Fitting a nanobody to the exposed strands of a DRBM domain

An exposed beta sheet poses a mixed chemical problem. Its edge offers backbone hydrogen bonds, while its face, at this site, sets valine, isoleucine and threonine beside acidic and basic side chains. A binder has to cover the nonpolar surface without leaving buried polar groups unpaired. The target here was a DRBM domain-containing protein from Jaapia argillacea MUCL 33604, and the binder was a nanobody.

Target sequence, possibly one domain of the protein: MPKRPTTNRTALSNLLQGRRETNLLVWEDTVVGPAHNPLWTSVVIFNDKECGRASGPTKNDAREAAAGQALQSMR

Starting nanobody: QVQLQESGGGSVQAGGSLTLSCAASGYTKSLGAMGWFRQAPGKENEGVAAIWRRIPSTTYADSVKGRFTISRDNAKDTVYLRMNSLKPEDTAIYYCASRRLSGRDDDGNGYWGQGTQVTVSS

Co-folded model of the target and the binder:
């Protein structure tokens, strides 16, 4: 069921809270490029395994896309 | 808590090579990705290269792809930047930086070194 206003990051957080597994989630972010045109890359690691990875022009954009991939892998 | 110390900077002619090192000390188990940034006079800061702690992956700015290689020795808590085919436009102060591992959606504080000068003469 789609919740249009709910972000992937929020959906991921809610899922893990319901399972009591929030302590198994780690984010790792990098950024390269000039300050006016950065490339952010975010990786979601759950239980020591990569479950999502994405890049974008902001950290939040990269994290949102990576969280979407992580949600697909956990359902 | 964590200190980052760069070394290996210096002067070199165009086409030459240098390798920078960044040694981390303190509570280094909290560190995640590490990387290099550079600042030249009159230019904005640029993230040059980054290496992940928990996965075998690297990223590079387009300006250095194919010329620079970042690597990491976790046993020594040290990150290296091998710079080949250097150009005058690579002249800058190079800073080692790290991000803290975070289990939350918000980002934690990072750490920065003092910087090391690289000068490339034409």
């Amino acid at each position: 069921m789609p919740k249009r206003p709910t972000t992937n990051r929020t959906a991921l957080s809610n899922l893990l809270q319901g399972r009591r597994e929030t302590n198994l989630l780690v984010w790792e972010d990098t950024v390269v490029g000039p300050a006016h045109n950065p490339l952010w890359t975010s990786v979601v690691i759950f239980n020591d395994k990569e479950c999502g990875r994405a890049s974008g022009p902001t950290k939040n954009d990269a994290r949102e896309a990576a969280a979407g991939q992580a949600l697909q892998s956990m359902r | 808590q964590v200190q980052l110390q760069e070394s290996g900077g210096g002067s070199v002619q165009a086409g030459g090579s240098l390798t920078l090192s960044c040694a981390a000390s303190g509570y280094t188990k909290s560190l995640g990705a590490m990387g290099w940034f550079r600042q030249a006079p009159g230019k904005e800061n640029e993230g040059v290269a980054a290496i992940w702690r928990r996965i075998p992956s690297t990223t590079y700015a387009d300006s250095v792809k194919g010329r620079f290689t970042i690597s990491r020795d976790n046993a020594k808590d040290t990150v290296y930047l091998r710079m080949n085919s250097l150009k005058p436009e690579d002249t800058a102060i190079y800073y080692c930086a790290s991000r803290r591992l975070s289990g939350r959606d918000d980002d934690g504080n990072g750490y920065w070194g003092q910087g090391t000068q690289v000068t490339v003469s034409s």

All structures and binding effects were predicted by a model, and experiments might show otherwise. Numbering runs sequentially along each chain and follows no antibody scheme. Each candidate was made from, and compared with, the best design so far, called the template. Substitutions always refer to the binder.

Candidate 1 carried Trp52Leu + Ile55Ser in the CDR2 loop. Trp52 had lain across target Glu28, Thr30, Thr41 and Val43, and Ile55 against Val43 and Glu50. Predicted binding improved, and both substitutions entered the template. Leu52 kept the tryptophan's partners except Thr41, while Ser55 only grazed target Glu50 and Arg53. Binder Thr59 and Leu101 gained contacts with target Val32 and Val26, respectively, so the smaller pair may have let the nanobody settle more closely.

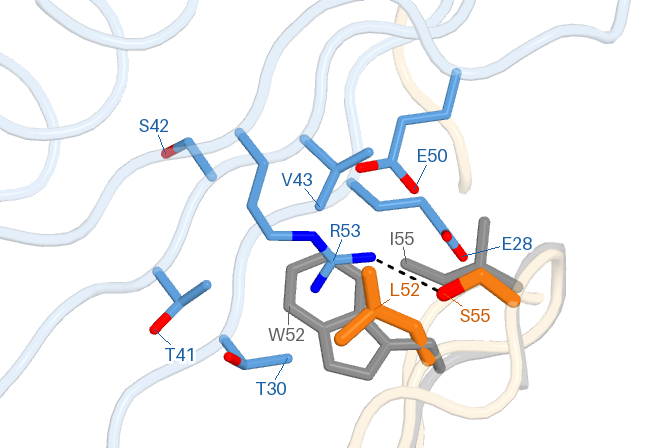
Trp52Leu + Ile55Ser near target Glu28, Thr30, Val43 and Glu50, with old side chains gray, new ones orange and target residues blue. Throughout, dashed lines are the polar contacts of just the one model drawn; a bond that most other predictions lack is treated as absent in the text.

Candidate 2 made Leu52Tyr + Arg54Tyr in CDR2. Leu52 had touched target Glu28, Thr30 and Val43, while Arg54 had rested on Glu28 and Ile45 and formed a salt bridge with Asp48. The pair reduced predicted binding. Tyr52 added a hydrogen bond to target Thr30 and Tyr54 still covered Ile45, but the lost salt bridge or the renewed bulk at 52 may have outweighed these contacts.

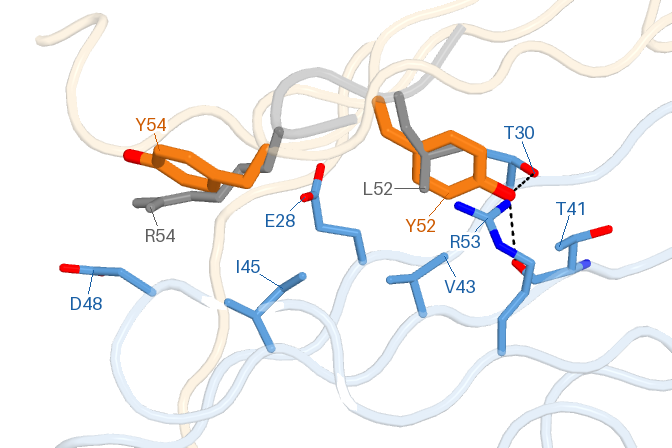
Leu52Tyr + Arg54Tyr with target Glu28, Thr30, Ile45 and Asp48.

Candidate 3 combined Ala33Gly in CDR1 with Arg99Asn in CDR3. Ala33 had skimmed target Glu28 to Thr30, and Arg99 had leaned on Trp40, near the like charge of Lys59. Predicted binding was reduced. Gly33 made little contact, and Asn99 bonded to the backbone of target Asp29 but left Trp40. That packing may have mattered more than relief from charge repulsion.

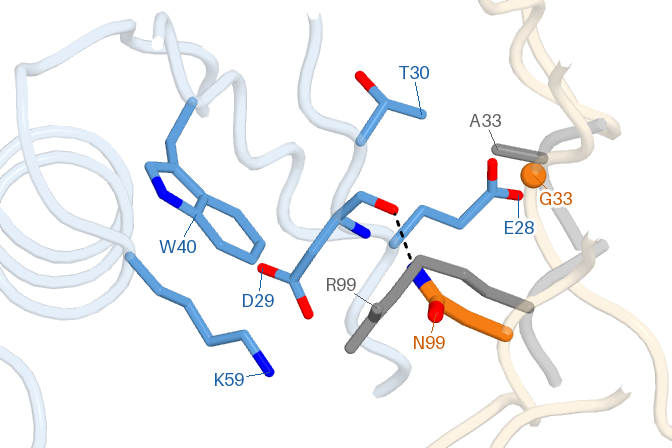
Ala33Gly + Arg99Asn with target Glu28, Asp29, Trp40 and Lys59.

In candidate 4, Ala33Leu + Leu52Met changed the alanine beside target Glu28 to Thr30 and the leucine on Glu28, Thr30 and Val43. Predicted binding was greatly reduced, and no reliable pose emerged. A leucine at 33 might crowd the strand, but there were no contacts to test that idea against.

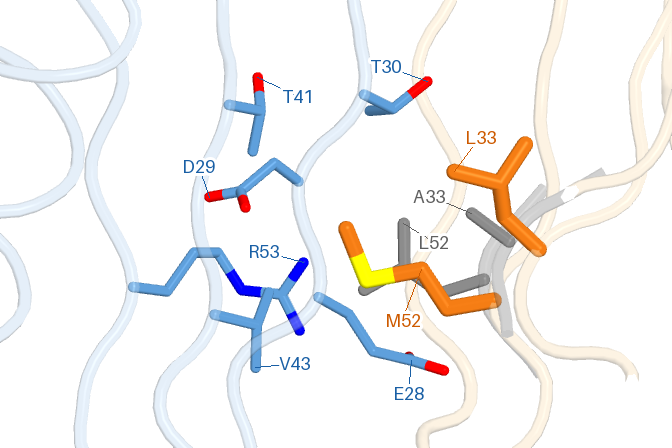
Ala33Leu + Leu52Met with target Glu28, Asp29, Thr30 and Val43.

Candidate 5 was Ser57Ala alone, removing a CDR2 hydroxyl that had hydrogen-bonded to target Arg53. This improved predicted binding and was carried forward. Ala57 packed against that arginine, binder Ser55 reached target Val43, and binder Arg99 gained contacts with Thr30 and the Asp29 backbone. Some framework contacts with target Val31, Ala35 and His36 were lost. The hydroxyl's bond may not have repaid the cost of shedding water, although the shifted contacts left the cause uncertain.

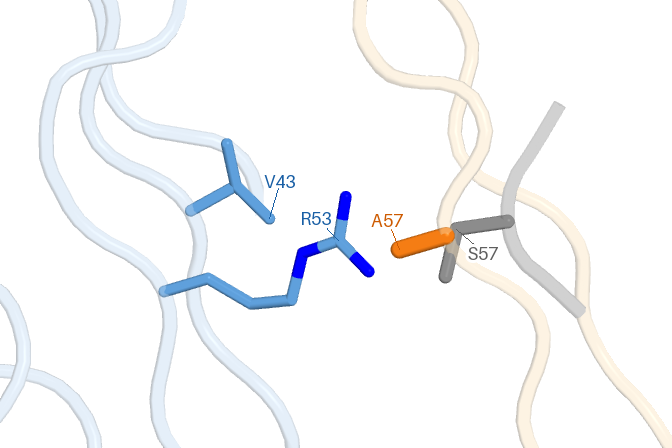
Ser57Ala with target Val43 and Arg53.

Candidate 6 brought Arg54Leu + Pro56Gly + Thr59Val + Arg104Asp. In CDR2, Arg54 had contacted target Glu28, Ile45 and Asp48, Pro56 had brushed Glu50 and Arg53, and Thr59 had sat on Val32. In CDR3, Arg104 had touched target Asn23 and paired backbones with Trp27. Predicted binding improved, and all four joined the template.

Leu54 gave up the Asp48 salt bridge but retained target Glu28 and Ile45, Gly56 made no lasting contact, and Val59 added Thr41. Asp104 formed a salt bridge with target Arg9. The framework contacts returned, while binder Ser55 and Ala57 loosened their hold on target Arg53. Nonpolar cover on the sheet and the new charge pair were plausible contributors, but neither was isolated.

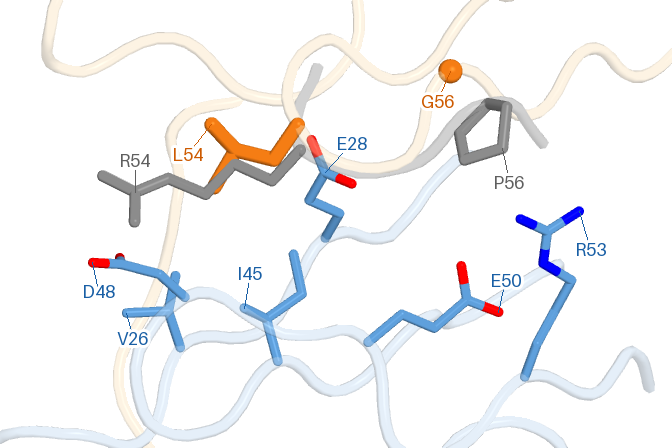
Arg54Leu + Pro56Gly with target Glu28, Ile45, Asp48, Glu50 and Arg53.

Candidate 7 carried Leu54Ile + Ala57Gln + Leu101Ser + Asp107Arg. Leu54 had covered target Glu28 and Ile45, and Ala57 had scarcely reached Arg53. In CDR3, Leu101 had covered target Val26 and Glu28, and Asp107 had formed a salt bridge with Lys59. The result was reduced predicted binding. Ile54 preserved its contacts and Gln57 bonded to target Arg53, but Ser101 made only faint contact and Arg107 none that lasted. The CDR3 losses seemed the likelier cause.

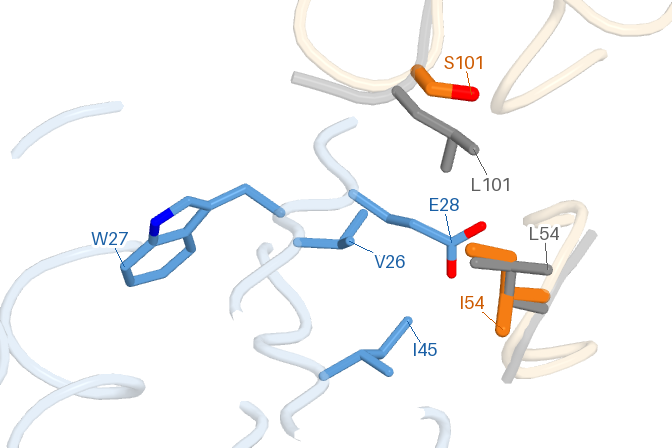
Leu54Ile + Leu101Ser with target Val26, Trp27, Glu28 and Ile45.

Candidate 8 made Leu52Phe + Val59Thr + Arg99Gly + Ser102Gly. On the target, Leu52 had touched Glu28, Thr30 and Val43; Val59, Val32 and Thr41; Arg99, Asp29 and Trp40; and CDR3 Ser102, Trp27 and Arg63. Together they reduced predicted binding. Phe52 spread further over the sheet, but Thr59 lost Val32, Gly99 disengaged, and Gly102 kept only the backbone bond to Trp27. Lost packing and a more flexible CDR3 could each have contributed.

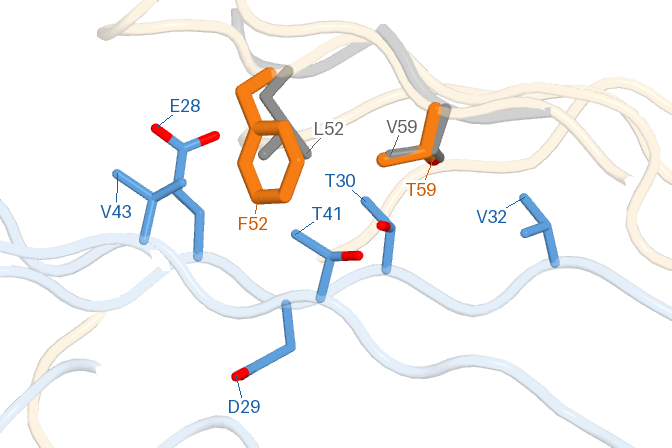
Leu52Phe + Val59Thr with target Glu28, Thr30, Val32, Thr41 and Val43.

Candidate 9 combined Gly32Leu + Val59Phe + Leu101Val + Gly103Ile. Gly32 in CDR1 had grazed target Glu28, and Gly103 in CDR3 had grazed Leu25, Trp27 and Arg63. Val59 had rested on target Val32 and Thr41, and Leu101 on Val26 and Glu28. Predicted binding was reduced. Leu32 met Glu28 and Phe59 added Thr30, yet Val101 hardly reached Val26, Ile103 found no stable partner, and binder Ser55 lost Glu28 and Val43. These losses may have outweighed the added packing.

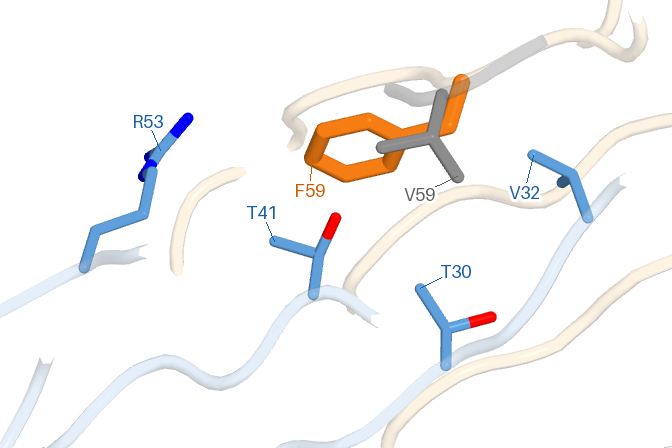
Val59Phe with target Thr30, Val32, Thr41 and Arg53.

Candidate 10 was Ser55Asp + Val59Phe. Ser55 had hydrogen-bonded to target Glu28 and touched Val43, while Val59 had covered Val32 and Thr41. Predicted binding improved, making this the template. Asp55 formed a salt bridge with target Arg53 despite the nearby negative charge of Glu50, and Phe59 spanned Thr30, Val32 and Thr41. Binder Ala33 gained a backbone bond to Glu28, while Leu52 left Val43. The charge pair and the broader ring may both have helped.

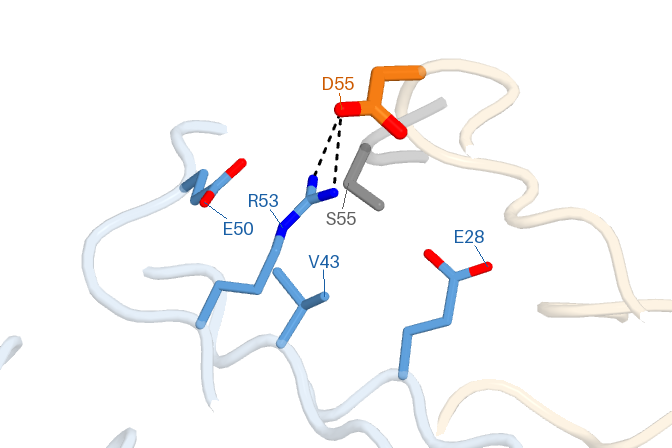
Ser55Asp with target Glu28, Val43, Glu50 and Arg53.

Candidate 11 carried Gly32Asn + Arg53Lys + Leu54Met + Ser102Glu. Gly32 had lain near target Glu28, to which binder Arg53 and Leu54 bonded through their backbones. Leu54 had also covered Ile45 and Glu50, and Ser102 had bonded to Trp27 and Arg63. This set reduced predicted binding. Lys53 and Met54 kept the old contacts and Asn32 bonded to target Trp27, but Glu102 lost the serine's bonds. Binder Leu101 and Asp107 also lost contacts, suggesting a displaced CDR3.

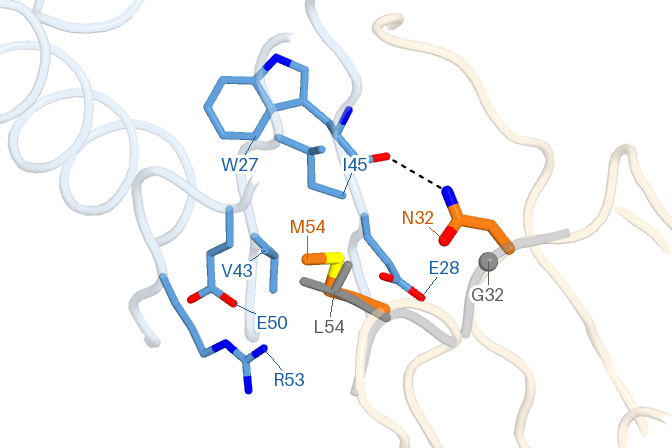
Gly32Asn + Leu54Met with target Trp27, Glu28, Ile45 and Glu50.

In candidate 12, Leu52His + Asp55Phe replaced the leucine on target Glu28 and the aspartate paired with target Arg53. Predicted binding was sharply reduced, and the nanobody could not be placed with confidence. Phenylalanine cannot form the salt bridge, which may have been part of the cause.

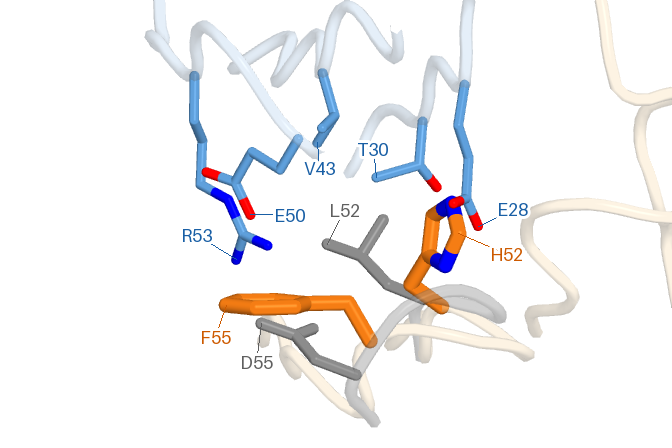
Leu52His + Asp55Phe laid onto the template's pose, with target Glu28, Val43, Glu50 and Arg53.

Candidate 13 made Ala50His + Arg53His in CDR2. Ala50 had sat against target Thr30, and the backbone of binder Arg53 had bonded to Glu28. A large reduction in predicted binding followed, with no trustworthy pose. A histidine ring may not fit the space of the alanine methyl, though this remained conjecture.

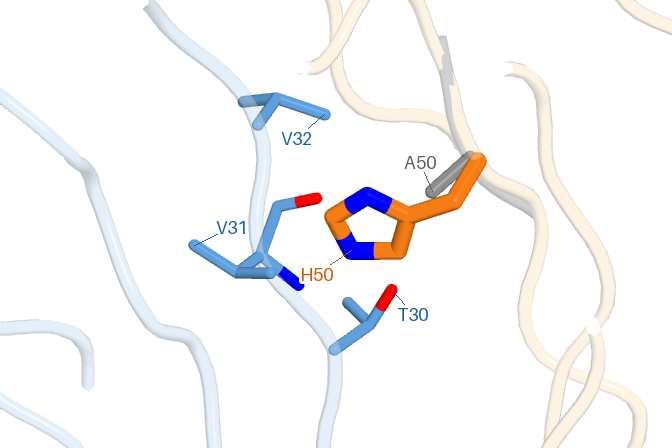
Ala50His laid onto the template's pose, with target Thr30, Val31 and Val32.

Candidate 14, Asp55Gln, changed only the residue lying near target Glu50 and paired with target Arg53. Predicted binding was reduced. Gln55 rested on Glu50 without the salt bridge, and binder Leu54 lost its own Glu50 contact. Attraction to the arginine apparently counted for more than repulsion from the glutamate.

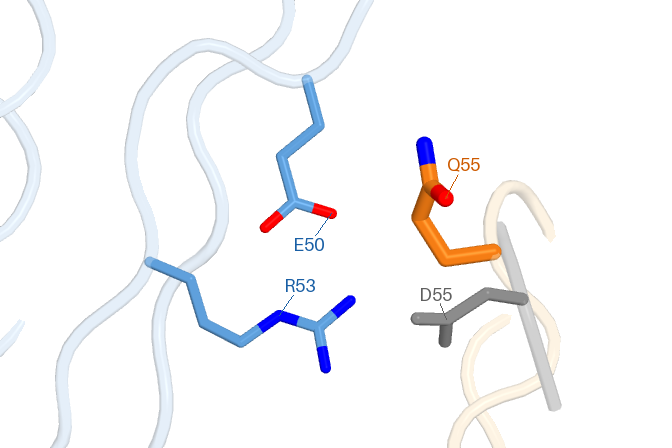
Asp55Gln with target Glu50 and Arg53.

Candidate 15 was Ala33Val + Gly108Leu. Ala33 had touched target Thr30 and bonded through its backbone to Glu28, whereas Gly108 in CDR3 had no regular partner. The two greatly reduced predicted binding. Val33 kept its contacts and added packing against Glu28, and Leu108 stayed unengaged. However, binder Arg99 left target Trp40, and Asp106 and Asp107 lost backbone bonds to Arg63 and Lys59. Either larger side chain could have distorted CDR3.

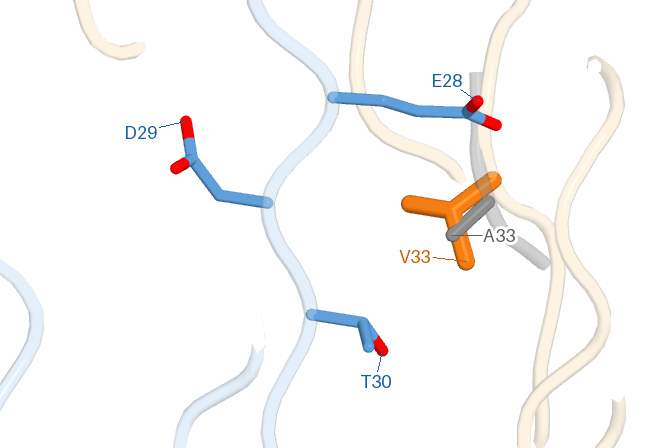
Ala33Val with target Glu28, Asp29 and Thr30.

Candidate 16 carried Arg53Asp + Arg100Tyr. Binder Arg53 had offered its backbone to target Glu28, and Arg100 in CDR3 had just brushed Trp27. Predicted binding was strongly reduced, and no dependable complex was obtained. An added acid near Glu28 might be repelled, but no contacts were available to confirm this.

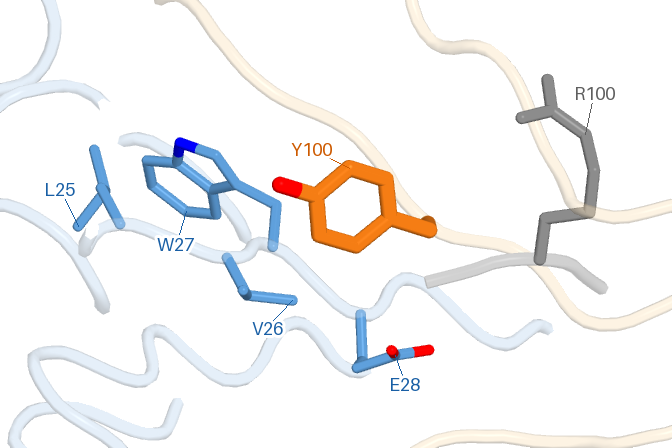
Arg100Tyr with target Leu25, Val26, Trp27 and Glu28.

Candidate 17 was Ser102Ala. The serine had paired backbones with target Trp27 and hydrogen-bonded to Arg63. Predicted binding was essentially unchanged, and the template kept serine. Ala102 preserved only the backbone bond, suggesting that the bond to Arg63 added little.

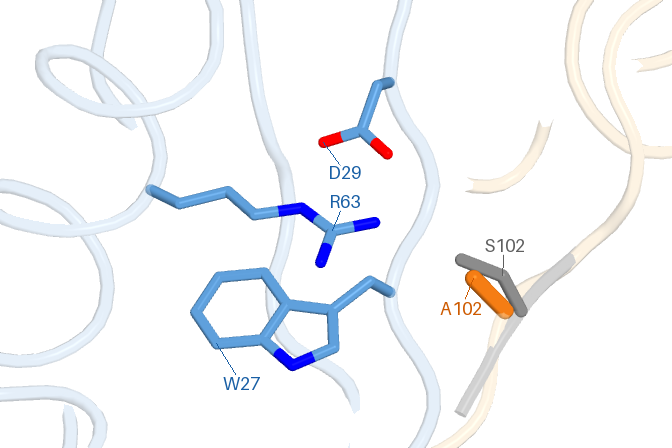
Ser102Ala with target Trp27, Asp29 and Arg63.

The best design overall was candidate 10, with a confidently modelled interface and predicted binding greatly improved over the start. Its net substitutions were Trp52Leu + Arg54Leu + Ile55Asp + Pro56Gly + Ser57Ala + Thr59Phe + Arg104Asp.

Final nanobody: QVQLQESGGGSVQAGGSLTLSCAASGYTKSLGAMGWFRQAPGKENEGVAAILRLDGATFYADSVKGRFTISRDNAKDTVYLRMNSLKPEDTAIYYCASRRLSGDDDDGNGYWGQGTQVTVSS

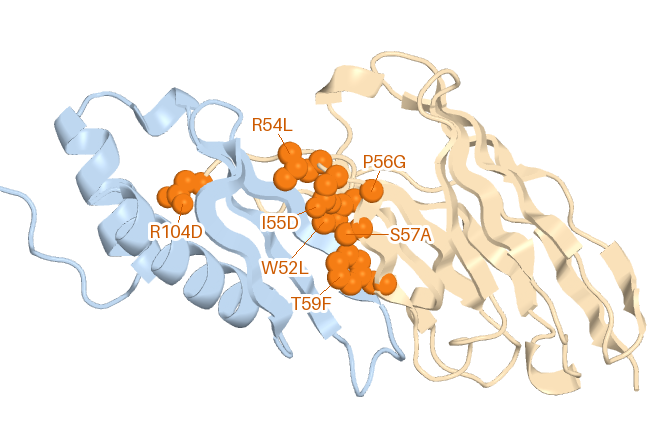
The whole final complex, with the target pale blue, the binder pale orange and side chains that differ from the start as orange spheres.

The predictions favored a binder anchored by backbone hydrogen bonds: from positions 33, 53 and 54 to target Glu28, from 102 to Trp27, and from 106 and 107 to Arg63 and Lys59. Framework Phe37 and residues 44 to 47, never varied, held target Val31 and the loop from Gly33 to His36.

Across the sheet, the favored side chains were Leu52 on target Glu28, Leu54 on Ile45, Phe59 over Thr30, Val32 and Thr41, Leu101 on Val26, and Arg99 along Trp40. These preferences came from grouped substitutions, and Phe59 appeared in both a gain and a loss. Asp104 also arrived in a group, and ended up bonded to target Ser13. Single substitutions gave firmer guidance: aspartate over glutamine at 55, facing target Arg53, alanine over serine at 57, and either serine or alanine at 102.

The predictions disfavored combinations that enlarged binder Ala33 or Ala50, replaced Leu52 or Arg53, shortened Arg99 or Leu101, or put a positive charge at 107 beside target Lys59. Added contacts elsewhere generally did not compensate when CDR3 lost its hold.